# Redesigning a minibinder for a PPOX class F420-dependent oxidoreductase

The target, a PPOX class F420-dependent oxidoreductase from Actinomycetes: MAALSASAHELIDGTNFATLATIQPDGQPQLSVVWVTREGDDVLISTLEGRRKHLNVARDPRVTLLIHPLGNAYSYLEIRGTATQSPEGGRELIDALSVKYTGEPYSADKPGDVRVVVRVTPERVVERN

The starting binder: GNFNEGNLPGADRKELKKLRREFKRVRKALVDEVEKQMDDDTAEQAILLILSIQTKNMSPSQVRSAIRQLRRQLRQVKRTGTVSFQVLFQLIMQ

Modelled complex:
């Protein structure tokens, strides 16, 4: 496990976007842009059951996150870690993320959608300022 | 971004509130069309950007401009099945 610095916390706590890399069945990375928050040093991401990133993590829990301050490509936080997934707290998380990024609870889900908490435990951390 | 609505006269605050409601309606319509037209993974990415556009720091003229741009994106998605991520990101950064 790797500890996150105060500056890493600030980056995750802000309204910056993260790129999440997950591993495809053939080993090729699959990238997507995500909202992030944290509990302590764990990074939390919301997805839907059945999405590519959900399926990839279920098969291979290794993930990488890359986060830039908004508008600054030369500063970044890279986190390599292992993800766990659970539907427990999934609605609460997507609503909290939506309030953080948009000011309102999340309204785009359809009946039958199952929100999944993806919890990333950091194992290696790189910061560049 | 630097607009502070607290300094508006009451009639202008009422107009801003009306514009924000219209913005939310157009944003919802765009989300719905993106979900209809695009594959699940691409739609998820577009929806993340669309929902990240906030009006709390926009002046009334900025909100009106954002509504026009979202309506253009809605027409584009209906016609082509695609949305401009560049336009969405520019709206986020305002």
């Amino acid at each position: 496990m790797a500890a996150l610095s105060a500056s890493a916390h600030e980056l995750i706590d802000g309204t910056n976007f993260a790129t999440l890399a997950t591993i495809q069945p053939d080993g090729q990375p699959q990238l997507s842009v995500v909202w992030v928050t944290r509990e302590g040093d764990d990074v939390l991401i919301s997805t839907l059951e059945g999405r590519r990133k959900h399926l990839n993590v279920a098969r291979d829990p290794r993930v990488t996150l890359l986060i830039h301050p908004l508008g600054n490509a030369y500063s970044y936080l890279e986190i390599r870690g292992t993800a766990t997934q659970s539907p427990e707290g999934g609605r609460e998380l997507i609503d909290a993320l939506s309030v953080k990024y948009t000011g309102e609870p999340y309204s785009a889900d359809k009946p039958g959608d199952v929100r999944v908490v993806v919890r990333v435990t950091p194992e290696r951390v790189v910061e560049r300022n | 971004g630097n607009f502070n609505e607290g300094n508006l006269p009451g009639a202008d605050r009422k107009e801003l509130k009306k514009l924000r409601r219209e913005f939310k309606r157009v944003r919802k319509a765009l989300v719905d069309e993106v979900e209809k037209q695009m594959d699940d993974d691409t739609a998820e990415q577009a929806i993340l950007l669309i929902l990240s556009i906030q009006t709390k720091n926009m002046s009334p003229s900025q909100v009106r401009s954002a509504i026009r741009q979202l309506r253009r994106q809605l027409r584009q998605v209906k016609r082509t099945g695609t949305v401009s991520f560049q336009v969405l990101f520019q709206l986020i950064m305002q």

All structures and binding effects here came from calculation rather than experiment.

1. The first candidate carried E44Q and L51Y, and its predicted binding was far weaker than the starting binder's. On the binder's second helix, Glu44 had formed salt bridges with the target's Arg51 and Lys53, while Leu51 lay against the target's Tyr106. Losing the charge or adding bulk could have hurt, but the candidate could not be placed reliably.

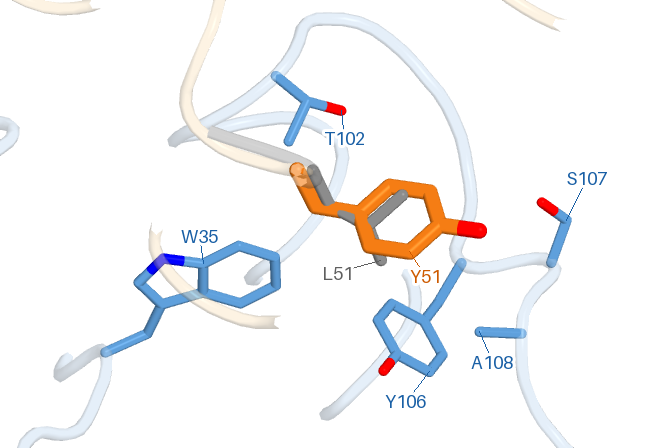
L51Y near the target's Trp35, Thr102 and Tyr106, with the old side chain gray, the new one orange and target residues blue. These views use one predicted model apiece and draw its polar contacts as dashes; the discussion ignores those that don't recur across predictions.

2. With E44W, I47Q and F89E, the binder was less likely to bind, by the model. Glu44 again lost its charge, and polar side chains replaced Ile47, which had grazed the target's Tyr106 and Ala108, and Phe89, which had rested on its Leu70. The binding position was too uncertain to show which mattered.

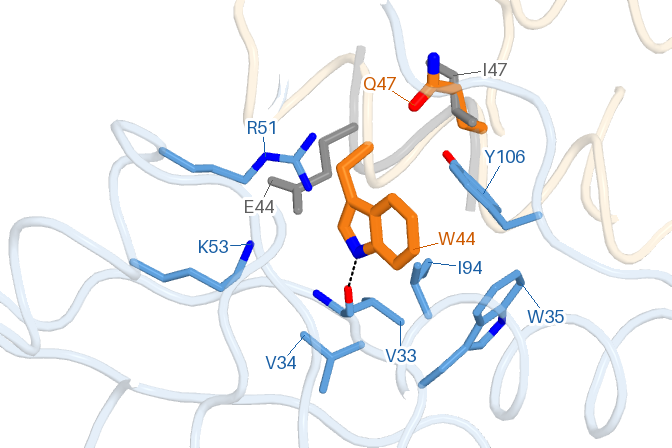
E44W and I47Q near the target's Arg51, Lys53 and Tyr106.

3. L48A, L51P and F89Q together were predicted to bind much more weakly, with no dependable fit. The binder's Leu48 had nestled among the target's Phe17, Val33, Val34 and Trp35. Alanine would fill little of that hydrophobic patch, proline tends to disrupt a helix, and glutamine is a poor partner for the target's Leu70.

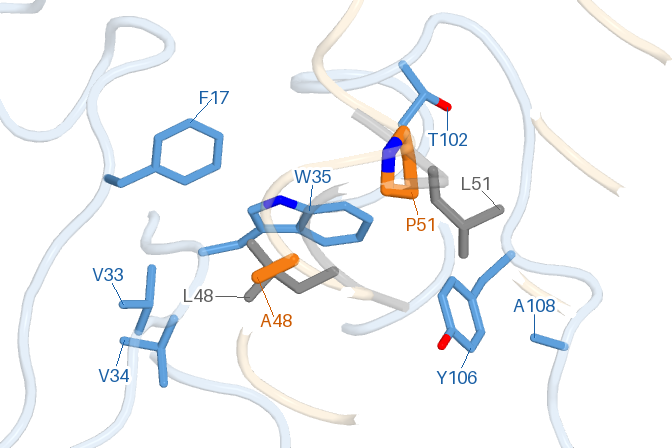
L48A and L51P near the target's Phe17, Val34, Trp35 and Tyr106.

4. D40K and F89Y left predicted binding about the same, and neither was kept. Like the aspartate before it, Lys40 leaned on the target's Arg51, though it brought positive charges close together. On the fourth helix, Tyr89 only brushed the target's Leu70 and Gly71.

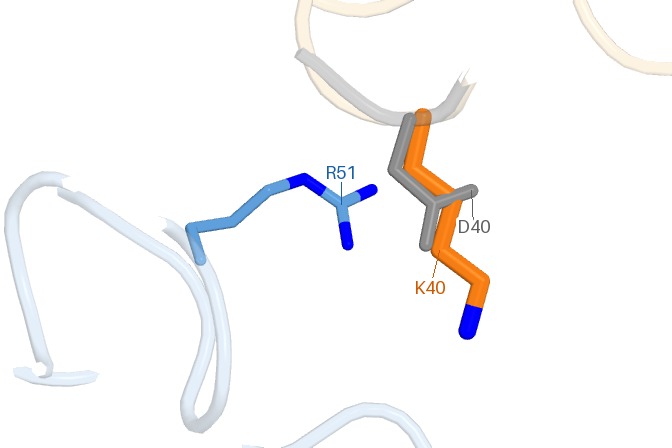
D40K beside the target's Arg51.

5. Predicted binding was stronger with D40K, L48F and M93L. Lys40 now made a backbone hydrogen bond with the target's Arg51. Phe48 stayed on the target's Val34 and Trp35, trading Phe17 and Val33 for Ile94, Tyr106 and a backbone hydrogen bond with Trp35. Leu93 touched the target's Gly71 as well as Leu70, and binder Glu44 exchanged its bridge to Lys53 for one to Arg115. No replacement could be credited alone, and all three entered the best design so far.

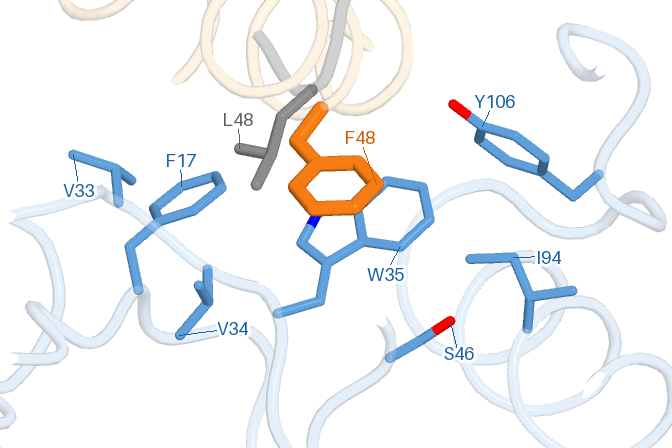
L48F among the target's Phe17, Val34, Trp35, Ile94 and Tyr106.

6. Adding V31A, F48D and L49F made binding far less likely, by the model, and left the pose unresolved. Binder Val31 had only skimmed the target's Ala108, whereas Leu49 had contacted its Phe17. Aspartate in Phe48's hydrophobic site was a plausible culprit, since burying a charge is costly.

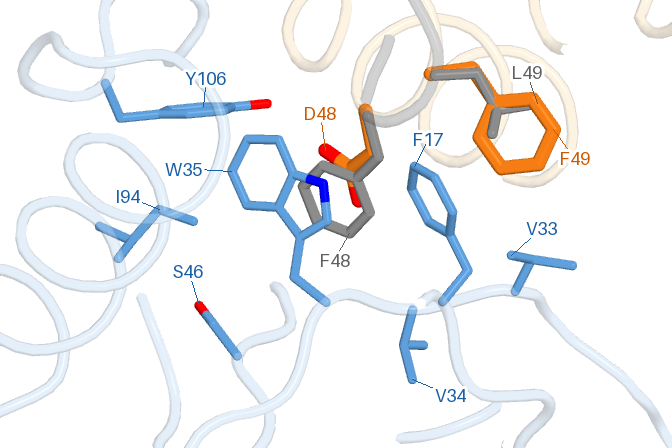
F48D and L49F near the target's Phe17, Val34 and Trp35.

7. The candidate with K24L, E44K and Q54F was predicted to bind far more weakly. It removed the charges behind the salt bridges from Lys24 to the target's Glu104 and from Glu44 to its Arg115, and enlarged Gln54, a loop residue against the target's Thr102. Lys44 may have been repelled by its positive surroundings, though no trustworthy complex emerged.

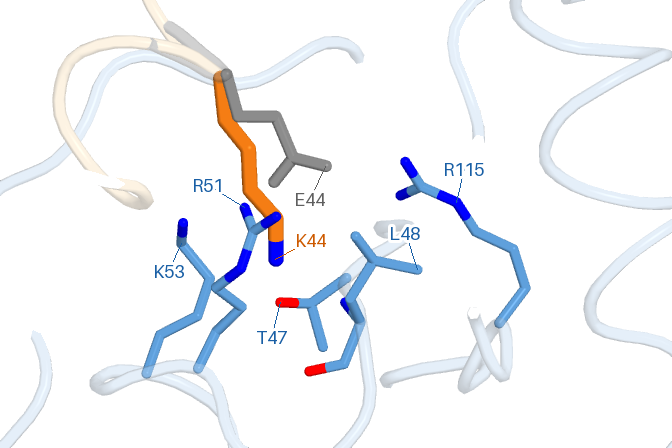
E44K laid onto the earlier design's pose, near the target's Arg51, Lys53 and Arg115.

8. K24A with S52F weakened predicted binding. Ala24, on the first helix, could not bridge to the target's Glu104. Phe52 touched the target's Thr15, Phe17 and Tyr101 but gave up serine's hydrogen bond to Trp35, while binder Ile47 and Ile92 slipped off Tyr106 and Phe17. The larger ring apparently did not repay these losses.

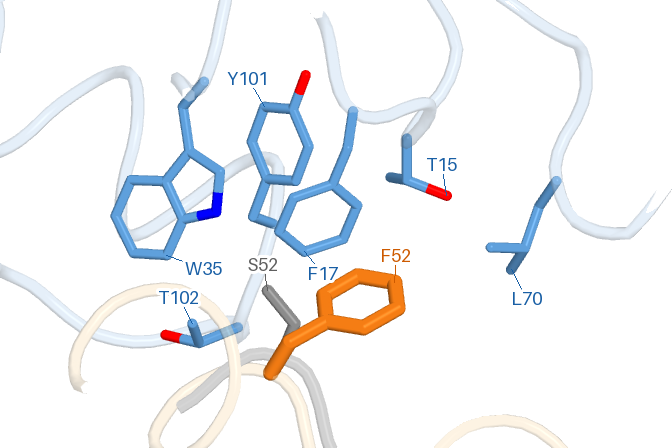
S52F near the target's Thr15, Phe17, Trp35 and Tyr101.

9. For D41W, F48E and Q54Y, predicted binding was much weaker. Asp41 had hydrogen-bonded to the backbone of the target's Arg52, and Gln54 had met its Thr102. Both became bulky aromatics, while an acid again faced the target's Val34 and Trp35. Without a credible pose, their effects could not be separated.

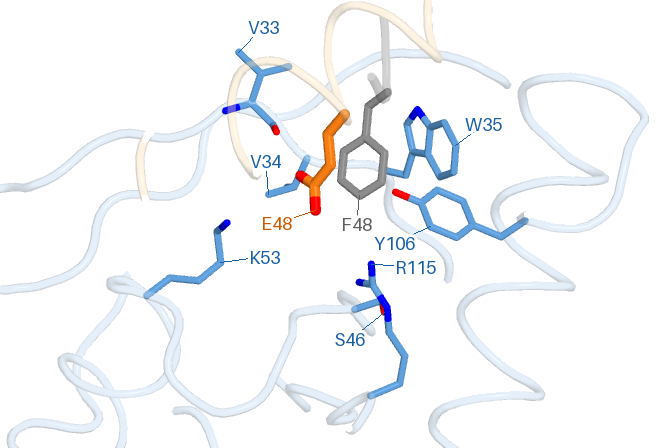
F48E near the target's Val34, Trp35 and Tyr106.

10. Next came K40T, F48W and F89I, which were predicted to bind more weakly. Trp48 reached the target's Ser46 and hydrogen-bonded to its Tyr106. However, Thr40 lost the backbone hydrogen bond with the target's Arg51, Ile89 let go of its Phe17, and binder Gln45 and Ile47 lost packing. Extra contacts at one position did not ensure a better interface.

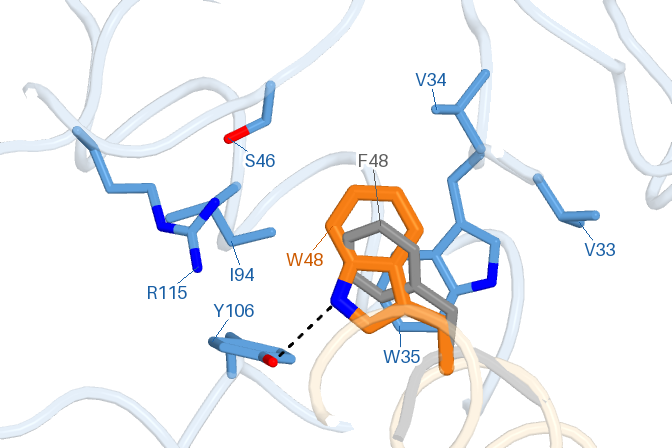
F48W among the target's Val34, Trp35, Ser46 and Tyr106.

11. E44W and Q45Y made the binder much less likely to bind, by the model, and no convincing complex formed. Gln45 had lain along the target strand at Ser32 and Val33, hydrogen-bonding to the Val33 backbone. Tyrosine probably could not copy that geometry, and Trp44 could not form a salt bridge.

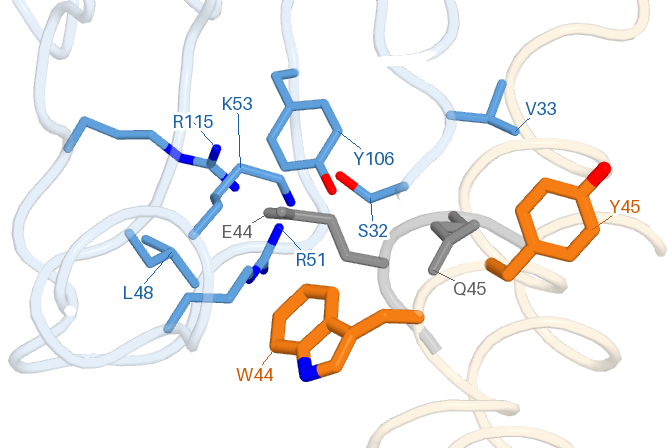
E44W and Q45Y near the target's Ser32, Val33, Arg51 and Arg115.

12. Predicted binding fell sharply with I47M and L49D. Ile47 had touched the target's Tyr106, and Leu49 its Phe17. Methionine preserved hydrophobic character, so an acid beside the Phe17 ring seemed the likelier problem, although the pose was too doubtful to tell.

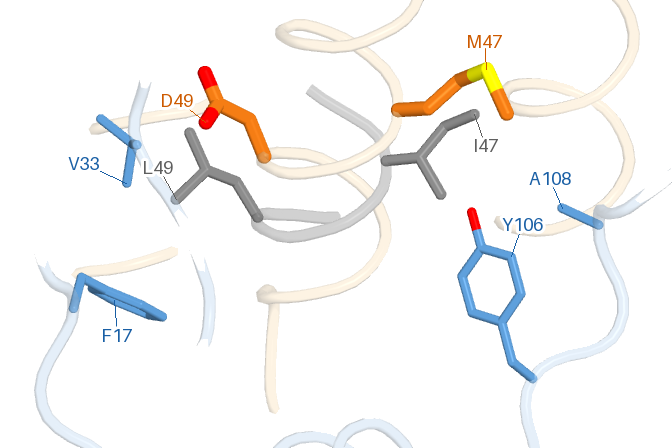
I47M and L49D near the target's Phe17 and Tyr106.

13. Combining K24F, I47M and F89K also gave far weaker predicted binding, without a settled pose. Phe24 could not pair with the target's Glu104, and Lys89 put a charge where a ring had met its Phe17. Met47, near the target's Tyr106, had now featured in two large declines, but never alone.

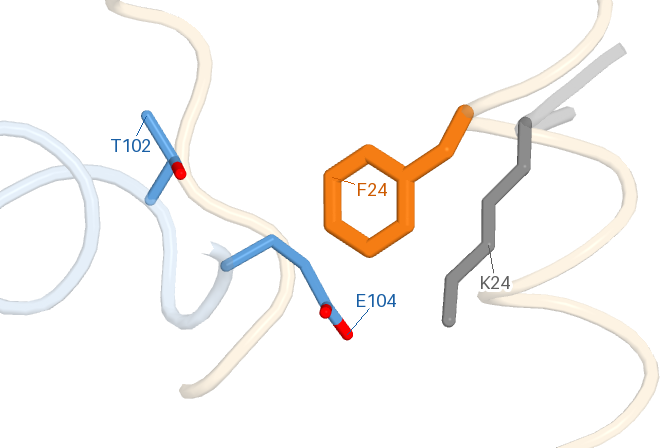
K24F near the target's Thr102 and Glu104.

14. The pair D41E and Q54F was predicted to bind much more weakly, and its placement was uncertain. Glutamate kept Asp41's charge but lengthened the side chain that had bonded to the target's Arg52 backbone. Every candidate with an aromatic at binder position 54 had fared very poorly, suggesting limited room by the target's Thr102.

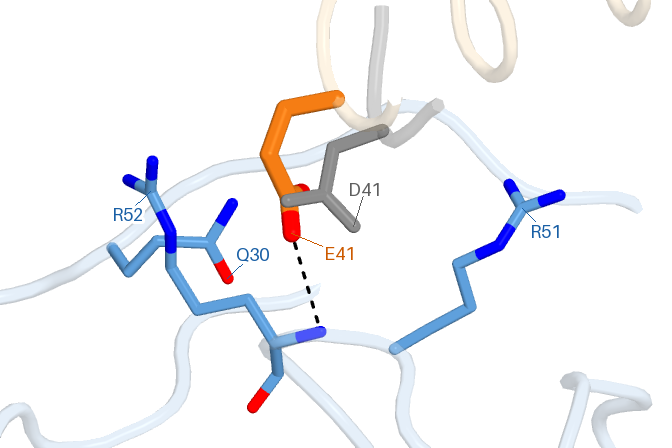
D41E near the target's Gln30, Arg51 and Arg52.

15. With E35Q and F89Y, predicted binding was far stronger. Glu35 had scarcely reached the target's Lys110, whereas Gln35 hydrogen-bonded to it and to the Ala108 backbone, as an amide that both donates and accepts can. Tyr89 kept the target's Phe17, added Leu70 and hydrogen-bonded to the Gly71 backbone, although binder Asp41 lost its bond to Arg52. Since the earlier F89Y candidate had shown no gain, Gln35 or the changed background may have mattered. Both replacements joined the best design so far.

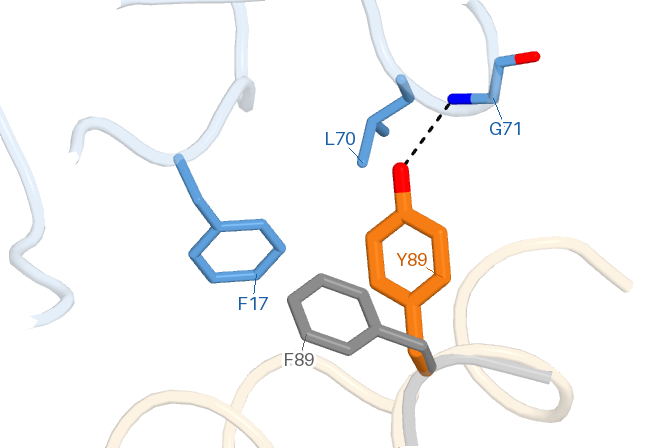
F89Y beside the target's Phe17, Leu70 and Gly71.

16. E44D, F48R and Q54M lowered the modelled likelihood of binding. The shorter Asp44 bridged to the target's Arg51 but no longer to Arg115. Arg48 hydrogen-bonded to the target's Val33 backbone and stayed on Trp35, yet left Val34, Ile94 and Tyr106 and brought a like charge near Lys53, a seemingly poor trade. Met54 retained the contact with the target's Thr102.

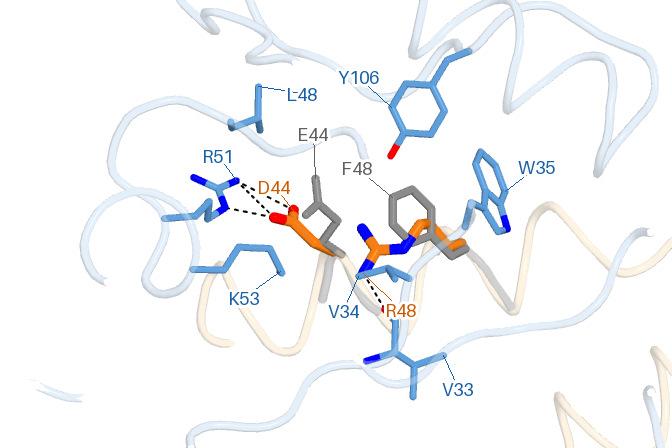
F48R and E44D near the target's Val33, Trp35, Arg51 and Lys53.

17. The candidate with I47V, F48L and T82S was predicted to bind more tightly, and all three were kept. Val47 only grazed the target's Tyr106 and Ala108, the restored Leu48 covered its Val34 and Trp35, and loop position 82 made no lasting contact before or after. These reduced contacts did not explain the gain. Smaller side chains may have let the helix settle, since Asp41 regained the target's Arg52 and Glu44 hydrogen-bonded to its Thr47, while losing Arg115.

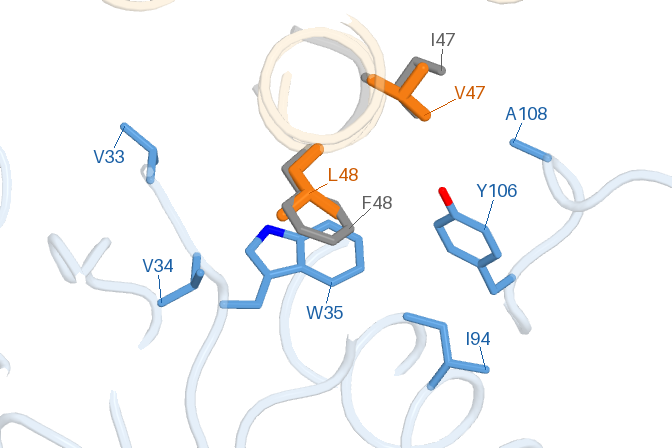
F48L and I47V near the target's Val34, Trp35, Tyr106 and Ala108.

That candidate was the best overall, carrying E35Q, D40K, I47V, T82S, F89Y and M93L. It had a confidently modelled interface and was predicted to bind far more tightly than the starting binder.

The final sequence: GNFNEGNLPGADRKELKKLRREFKRVRKALVDEVQKQMDKDTAEQAVLLILSIQTKNMSPSQVRSAIRQLRRQLRQVKRTGSVSFQVLYQLILQ

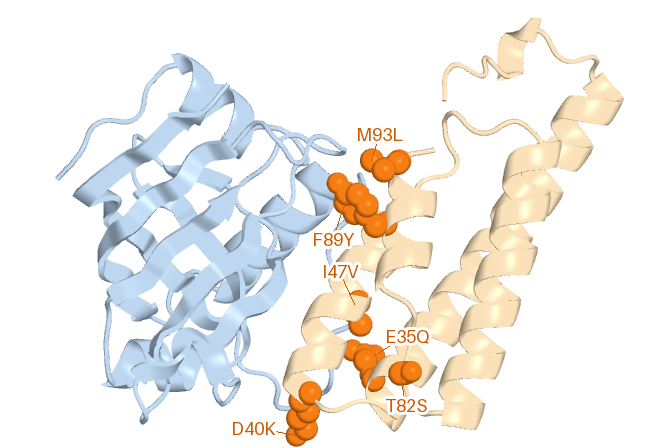
The final complex, with the target pale blue, the binder pale orange and side chains that differ from the start as orange spheres.

The predictions favored a hydrophobic center on the binder's second helix: leucine or phenylalanine at 48 against the target's Val34 and Trp35, Leu49 against its Phe17, and Leu51 against its Trp35 and Tyr106. On the fourth helix, Tyr89, Ile92 and Leu93 together covered the target's Phe17, Leu70 and Gly71.

Around that center, they favored well-placed polar groups. Binder Glu44 paired with the target's Arg51 and Lys53, and Lys24 with its Glu104. Binder Gln35, Asp41 and Gln45 hydrogen-bonded to the target backbone at Ala108, Arg52 and Val33, respectively, Lys40 made a backbone bond with Arg51, and Ser52 bonded to Trp35.

They disfavored charges at binder positions 48, 49 and 89, aromatics at 45, 52 and 54, and replacing Lys24 or Glu44. Because every candidate combined replacements, these preferences remain inferences about individual positions.